# An antibody Fv against a DUF2249 protein

The binder covers a largely helical surface of a DUF2249 domain-containing protein from Mesorhizobium. Two helical stretches present leucine and phenylalanine side chains among serines and charged residues, and the C-terminal loop extends the site.

Target sequence: MMVYDVRRLASANKDSAILSMFDGLHTGEAVQVVCDFDPSRLERKFRAFFAEGYEWTCLRSGPPDWHIEIGKISTLPECGCK

Starting design: VH: QVQLKESGPGLVAPSQSLSITCTVSGFSLTSYAVNWVRQPPGKGLEWLGMITKSGSTSYNSALKSRLSISKDNSKSQVFLKMNSLHTDDTARYYCARDNRKGLDYWGQGTTLTVSS VL: DIQMTQSPASLSASVGETVTITCRASGNDETVVAWYQQKQGKSPQLLVYYDTLLADGVPSRFSGSGSGTQYSLKINSLQPEDFGSYYCQHMSYTTSTFGGGTKLEIK

The two are predicted to dock like this:
């Protein structure tokens, strides 16, 4: 499993880096993210933007560091639209 | 060469209905969502709604009761219908491709004037 | 729906100056922000997505920033082609809202 440590990035770029990393995953892939801020705010952003297309697991709760696993899953098939 | 082109009636009377067609080329409507956005003269952009690649729709909550979006994938067309038109609906209407990062390609827009 | 309060509504600046445009989302809801440029008489064009990432072909003098409810677009060393209107966009899976826009004029 890949580890993505964002602690050394500028604070303004941490959300964007994690969003971009997630967008680049294939379905069924997961990454462990290491961050130095409470990521619960970022999970709300994931829910608002990616809906049910992700899994989020807290591996270690901070402070000072949080370890989370973010996985890309397929959404359920859309029915009745075709 | 991704392209979107809107076509509509130009002028419509109040209380009537609007239909605008977005014809797309260079991509499939089964692969990308399409959004509708309008811009009144001299004013800002207003999001109207979208249709997903699978055909699900969502709408601006202030306009939802008057809007309907549909598509025909085989004809590469997306349709916007708006009922009960008011003069405040006078605007340029755009369709735009949604690549899940943002609206990366826009049509040139078509002007609707709602006037007696 | 989330409201996006964009400021300033208009701004005059000279070529070579640096300007900053801001957007604030209503409430405490988290958002993902995109930014658009619209030159007079033209359709909008995507500049920034995922808060800070530049769309293809956008010069590096543009930068997005922000987190939580406050977001900014910064343009360093303004060029003549940068004048026009700018819009932020809140994006979610289901709905979207544009800010009121900022008209950037040369002077």
């Amino acid at each position: 499993m890949m580890v993505y440590d964002v602690r050394r990035l500028a604070s303004a770029n941490k959300d964007s880096a994690i969003l971009s990393m997630f967008d680049g995953l294939h379905t069924g892939e997961a990454v462990q993210v290491v961050c130095d801020f409470d990521p619960s705010r970022l999970e709300r952003k994931f829910r608002a933007f990616f809906a049910e297309g992700y899994e989020w697991t807290c591996l270690r709760s901070g402070p000072p560091d949080w370890h989370i696993e973010i996985g890309k899953i397929s959404t359920l098939p859309e029915c009745g639209c075709k | 060469q991704v392209q979107l082109k809107e076509s509509g009636p130009g002028l419509v009377a109040p209380s009537q209905s609007l239909s605008i067609t977005c014809t797309v080329s260079g991509f499939s409507l089964t692969s990308y969502a399409v959004n509708w956005v309008r811009q009144p003269p001299g004013k800002g952009l207003e999001w109207l709604g979208m249709i997903t690649k699978s055909g699900s729709t969502s709408y601006n909550s202030a306009l939802k009761s008057r809007l309907s979006i549909s598509k025909d994938n085989s004809k590469s067309q997306v349709f916007l219908k708006m009922n009960s038109l008011h003069t405040d609906d006078t605007a340029r209407y755009y369709c735009a491709r949604d690549n899940r990062k943002g609206l990366d390609y826009w049509g040139q827009g078509t002007t609707l004037t709602v006037s007696s | 729906d989330i409201q996006m309060t964009q400021s300033p509504a208009s701004l005059s600046a000279s070529v070579g100056e640096t300007v900053t445009i801001t957007c604030r989302a209503s409430g405490n809801d988290e958002t993902v922000v995109a930014w658009y440029q619209q030159k007079q008489g033209k359709s909008p064009q995507l500049l920034v997505y995922y808060d800070t990432l530049l769309a293809d072909g956008v010069p590096s003098r543009f930068s997005g920033s922000g987190s939580g409810t406050q977001y900014s677009l910064k343009i360093n060393s303004l060029q003549p082609e940068d004048f026009g209107s700018y819009y932020c966009q809140h994006m979610s899976y289901t709905t979207s809202t544009f800010g009121g826009g900022t008209k950037l004029e040369i002077k």

Every structure and binding outcome here comes from computational prediction, and none is measured. Binder residues carry H: or L: for the heavy or light chain, while target residues have no prefix. Numbering runs sequentially along each chain, following no antibody scheme. Each trial alters the template, the best design so far, and is compared with it.

## Light-chain loops and the interface rim

Trial 1, L:Tyr50Lys + L:Leu53Gly, is a large predicted loss. In the template's CDR-L2, L:Tyr50 lies against Leu19, Ser20, Asp23 and Phe49 and hydrogen-bonds to Asp23, while L:Leu53 rests on Ser16. The variant cannot be placed reliably on the target. Removing both the ring and the leucine side chain plausibly costs too much packing.

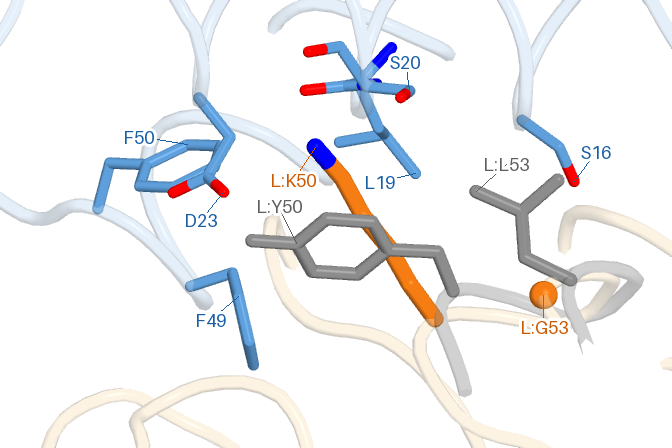
L:Tyr50Lys + L:Leu53Gly is laid onto the template's pose, with old side chains gray, new ones orange, and target residues including Ser16, Asp23 and Phe49 blue. Here and below, any dashes link polar atoms that lie close in one sampled model; the discussion ignores those that don't recur across predictions.

Trial 2, L:Thr31Asp + L:Tyr50Leu, scores below the template. L:Thr31, in CDR-L1, starts with a backbone hydrogen bond to Lys45, but the new pose is too uncertain to read. Leucine may be a poor stand-in for a flat ring, although the aspartate could also be responsible.

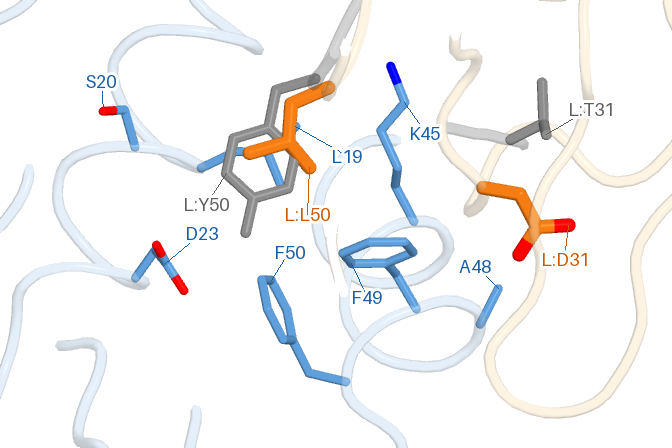
L:Thr31Asp + L:Tyr50Leu is overlaid on the template's pose near Leu19, Asp23, Lys45 and Phe49.

In trial 3, H:Ser54Leu + L:Thr31Ile leaves predicted binding about the same. H:Leu54, in CDR-H2, touches Glu78 as the serine does, and L:Ile31 keeps the backbone bond to Lys45, which needs no particular side chain. The starting design remains the template.

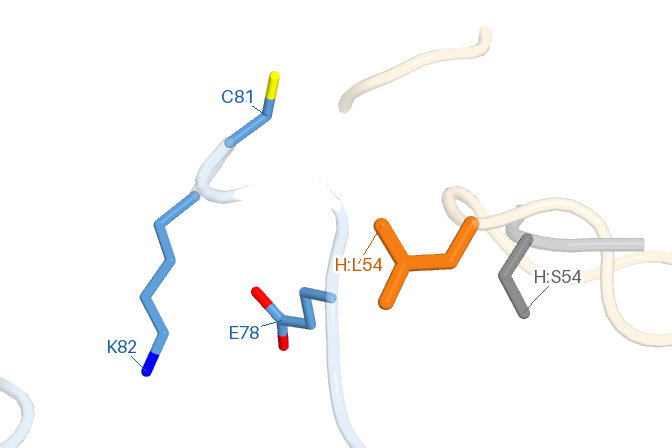
H:Ser54Leu is shown with Glu78, Cys81 and Lys82.

Trial 4, L:Tyr50Phe, is predicted to strengthen binding and is carried forward. Removing the hydroxyl ends the hydrogen bond to Asp23, but the ring's packing and a backbone bond to Ser16 survive as the pose shifts. The ring therefore seems to be the useful part, suited to nonpolar Leu19 and Phe49.

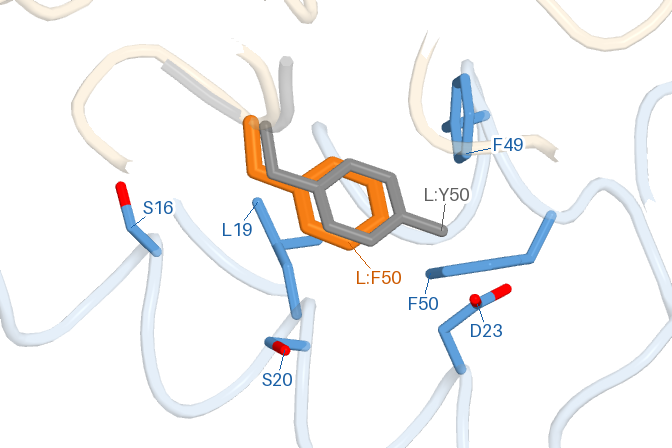
L:Tyr50Phe appears among Ser16, Leu19, Ser20, Asp23 and Phe49.

## CDR-H3 and the target helices

With H:Asn99Gly + H:Lys101Arg in trial 5, predicted binding is stronger, and both enter the template. Previously H:Asn99 only grazes Gly80, and H:Lys101 hardly reaches Asp23. In the shifted pose, H:Gly99 has no consistent contact, while H:Arg101 forms a salt bridge with Asp23. That bridge is an attractive explanation, but glycine may also help by letting the loop rearrange.

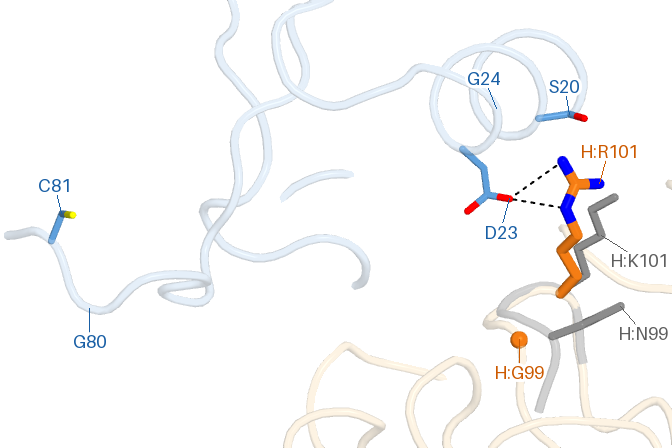
H:Asn99Gly + H:Lys101Arg is drawn with Ser20, Asp23 and Gly80.

Trial 6, H:Arg100Val, scores far below the template. Both side chains lie against Phe49, so the contacts do not explain the drop. A β-branched, nonpolar residue may fit this loop poorly.

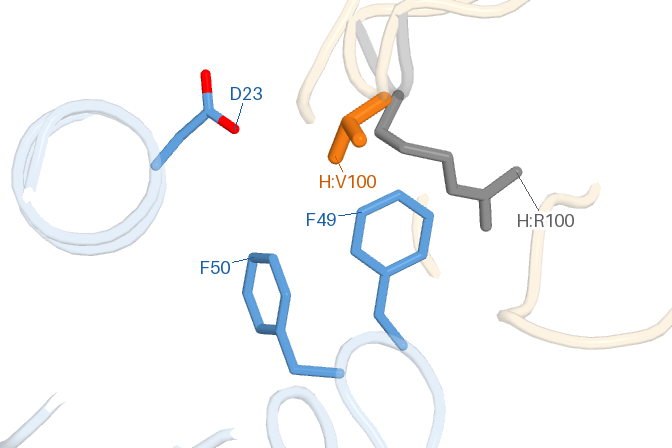
H:Arg100Val is shown beside Asp23, Phe49 and Phe50.

Trial 7, H:Arg100Asn, brings a predicted gain and becomes the template. Asparagine keeps the Phe49 contact and adds a hydrogen bond to Asp23. Nearby, H:Arg101 gains a hydrogen bond to Ser20, and L:Phe50 settles against Ser16. A compact amide appears well matched to a spot between a ring and a carboxylate.

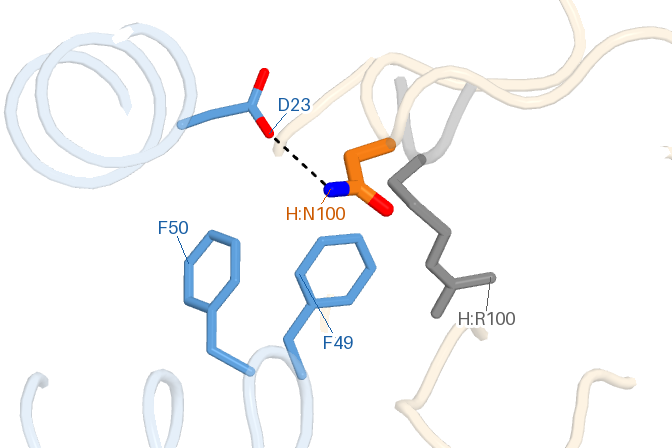
H:Arg100Asn is shown beside Asp23, Phe49 and Phe50.

In trial 8, H:Asn100Ser is predicted to weaken binding. Serine still touches Phe49 but lacks the Asp23 bond, probably because it is too short. L:Phe50 also loses its packing against Ser16, and a new salt bridge from L:Asp29 to Arg44 does not appear to compensate. H:Asn100 stays.

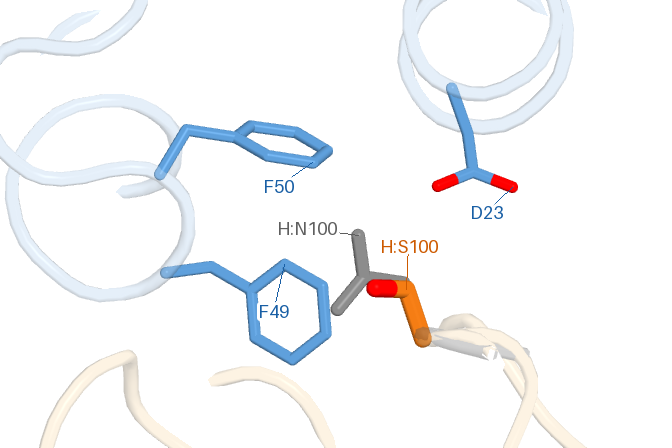
H:Asn100Ser is shown beside Asp23, Phe49 and Phe50.

## Loops around Phe49 and the target's C-terminus

Trial 9, L:Ser92Asn, scores about level with the template and is not kept. This CDR-L3 position only brushes Ala48 and Phe49, and asparagine adds an equally faint contact with Lys82.

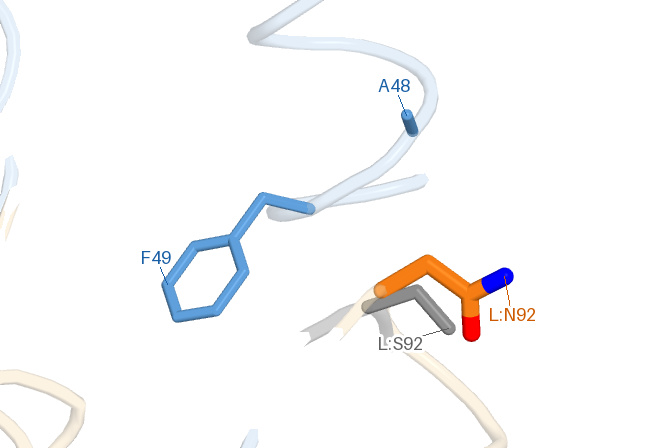
L:Ser92Asn appears with Ala48 and Phe49.

The variant in trial 10, L:Val32Leu + L:Leu53Ile, is predicted to bind worse. In CDR-L1, L:Val32 touches Phe49, and leucine additionally reaches Leu19 and Lys45. L:Ile53 stays against Ser16. Elsewhere, H:Lys53 gains a hydrogen bond to the Lys82 backbone and L:Glu30 a salt bridge with Lys45, while L:Phe50 loses its Ser16 packing. These mostly added contacts do not explain the result, though crowding by the larger leucine is possible.

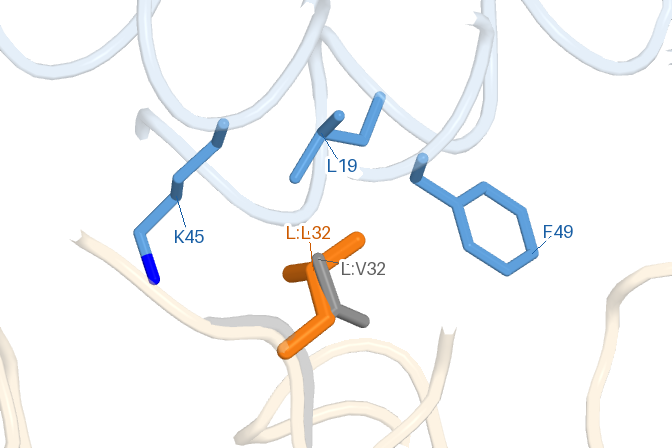
L:Val32Leu is drawn with Leu19, Lys45 and Phe49.

Predicted binding is much weaker with L:Tyr93Ser in trial 11. The CDR-L3 tyrosine rests on Ala51 and shares a backbone-to-backbone hydrogen bond with Ala48. With serine, no dependable pose emerges. Serine could in principle make the same bond, so the ring's packing may be what holds this backbone in place.

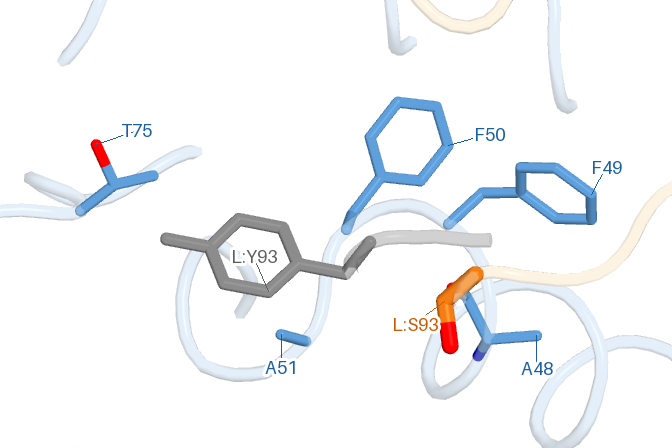
L:Tyr93Ser appears near Ala48, Phe49 and Ala51.

Trial 12, H:Lys53Leu + L:Val32Leu, gives a large predicted loss. In the template, H:Lys53 of CDR-H2 has no stable target contact and L:Val32 meets Phe49, while the variant's placement is unresolved. L:Leu32 now features in two losses, which makes it suspect, but neither trial isolates it.

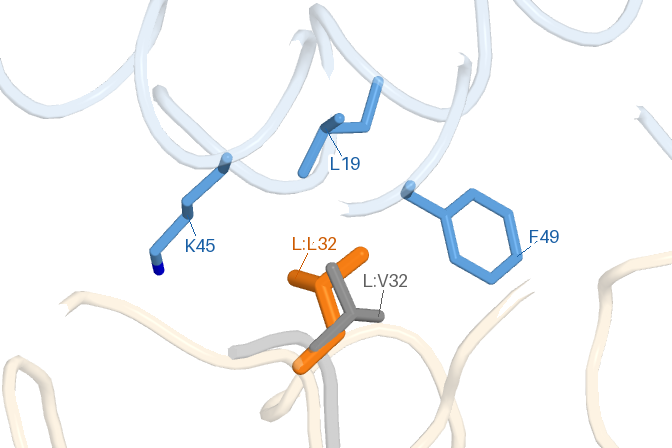
L:Val32Leu is shown among Leu19, Lys45 and Phe49.

In trial 13, H:Asn100Val + L:Thr31Asn is predicted to weaken binding greatly. L:Asn31 keeps the backbone bond to Lys45, and H:Val100 touches Phe49, but its side chain cannot hydrogen-bond to Asp23. H:Arg101 loses its hydrogen bonds to Ser20, and L:Glu30 its salt bridge with Arg41, although L:Asp29 now pairs with Arg44 and L:Val32 meets Lys45. Given trial 6, the new valine is the likelier cause.

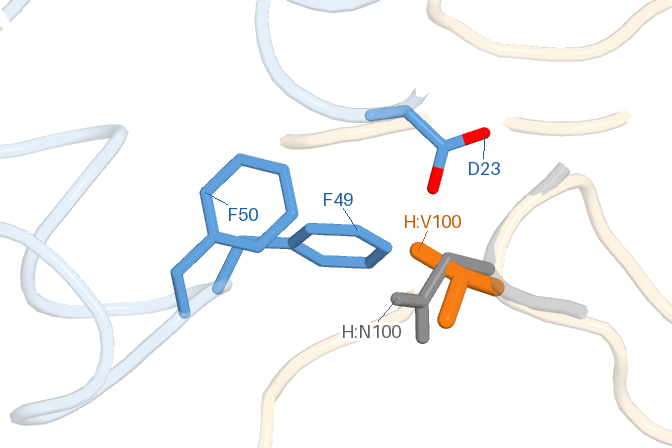
H:Asn100Val is drawn with Asp23, Phe49 and Phe50.

Trial 14, L:Met91Ser + L:Ser92Asn, scores above the template from trial 7 and replaces it. L:Ser91 keeps methionine's contact with Phe49, and L:Asn92 remains marginal. L:Phe50 trades packing against Ser16 for packing against the target's Phe50. Since L:Ser92Asn alone is neutral, the gain probably depends on L:Met91Ser, perhaps because a smaller side chain lets the neighboring rings approach.

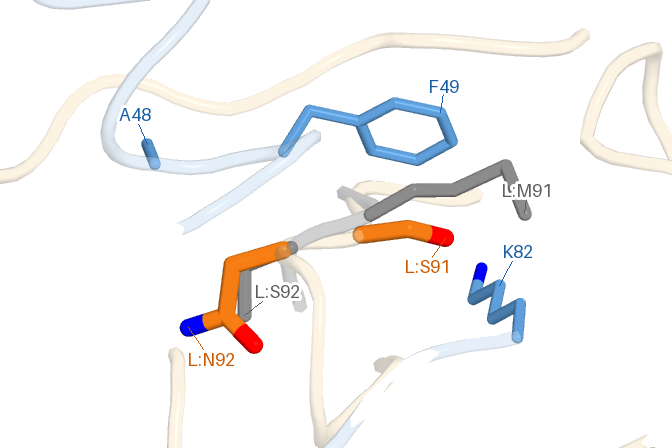
L:Met91Ser + L:Ser92Asn appears with Ala48, Phe49 and Lys82.

Trial 15, H:Lys53Tyr + L:Phe50Trp, scores far below this template. H:Lys53 now lies against Lys82, and L:Phe50 against Leu19, Ser20, Asp23, Phe49 and Phe50. The variant yields no trustworthy pose. Tryptophan may be too bulky for that space, but its effect cannot be separated from the tyrosine's.

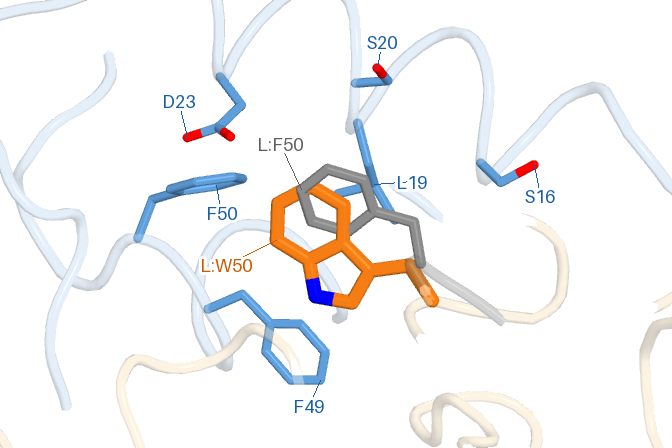
L:Phe50Trp is shown with the target's Leu19, Asp23, Phe49 and Phe50.

## The whole interface

The best design comes from trial 14 and is predicted to bind far better than the start. It carries H:Asn99Gly + H:Arg100Asn + H:Lys101Arg + L:Tyr50Phe + L:Met91Ser + L:Ser92Asn, and its interface is modelled with confidence.

Final design: VH: QVQLKESGPGLVAPSQSLSITCTVSGFSLTSYAVNWVRQPPGKGLEWLGMITKSGSTSYNSALKSRLSISKDNSKSQVFLKMNSLHTDDTARYYCARDGNRGLDYWGQGTTLTVSS VL: DIQMTQSPASLSASVGETVTITCRASGNDETVVAWYQQKQGKSPQLLVYFDTLLADGVPSRFSGSGSGTQYSLKINSLQPEDFGSYYCQHSNYTTSTFGGGTKLEIK

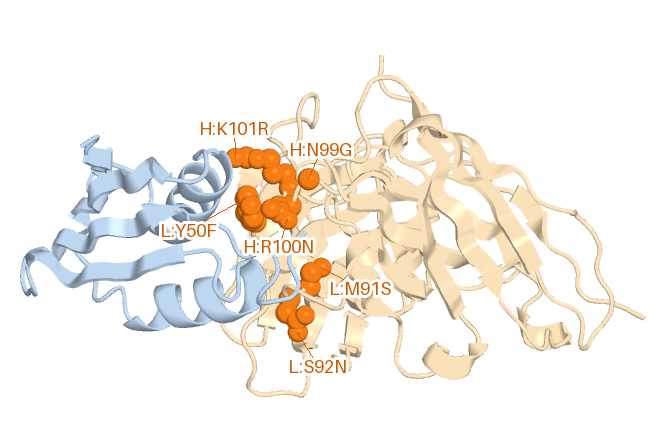
The final complex is shown with the target pale blue, the binder pale orange, and side chains that differ from the start as orange spheres.

The predictions favor a binder that surrounds Phe49 and gives Asp23 polar partners from CDR-H3. The packing comes from phenylalanine at L:50, tyrosine at L:93, and compact residues such as L:Val32 and L:Ser91. Asp23 is best served by an amide at H:100 together with arginine at H:101, which also bonds to Ser20 and is tested only alongside H:Gly99. Around this core, the model pairs acidic L:Glu30, L:Asp51 and H:Asp98 with Arg44, Lys45 and Lys82, respectively, though no trial varies them.

The predictions argue against valine or serine at H:100 and serine at L:93. Less certainly, because the evidence comes from paired substitutions, they also disfavor leucine at L:32 and lysine, leucine or tryptophan at L:50.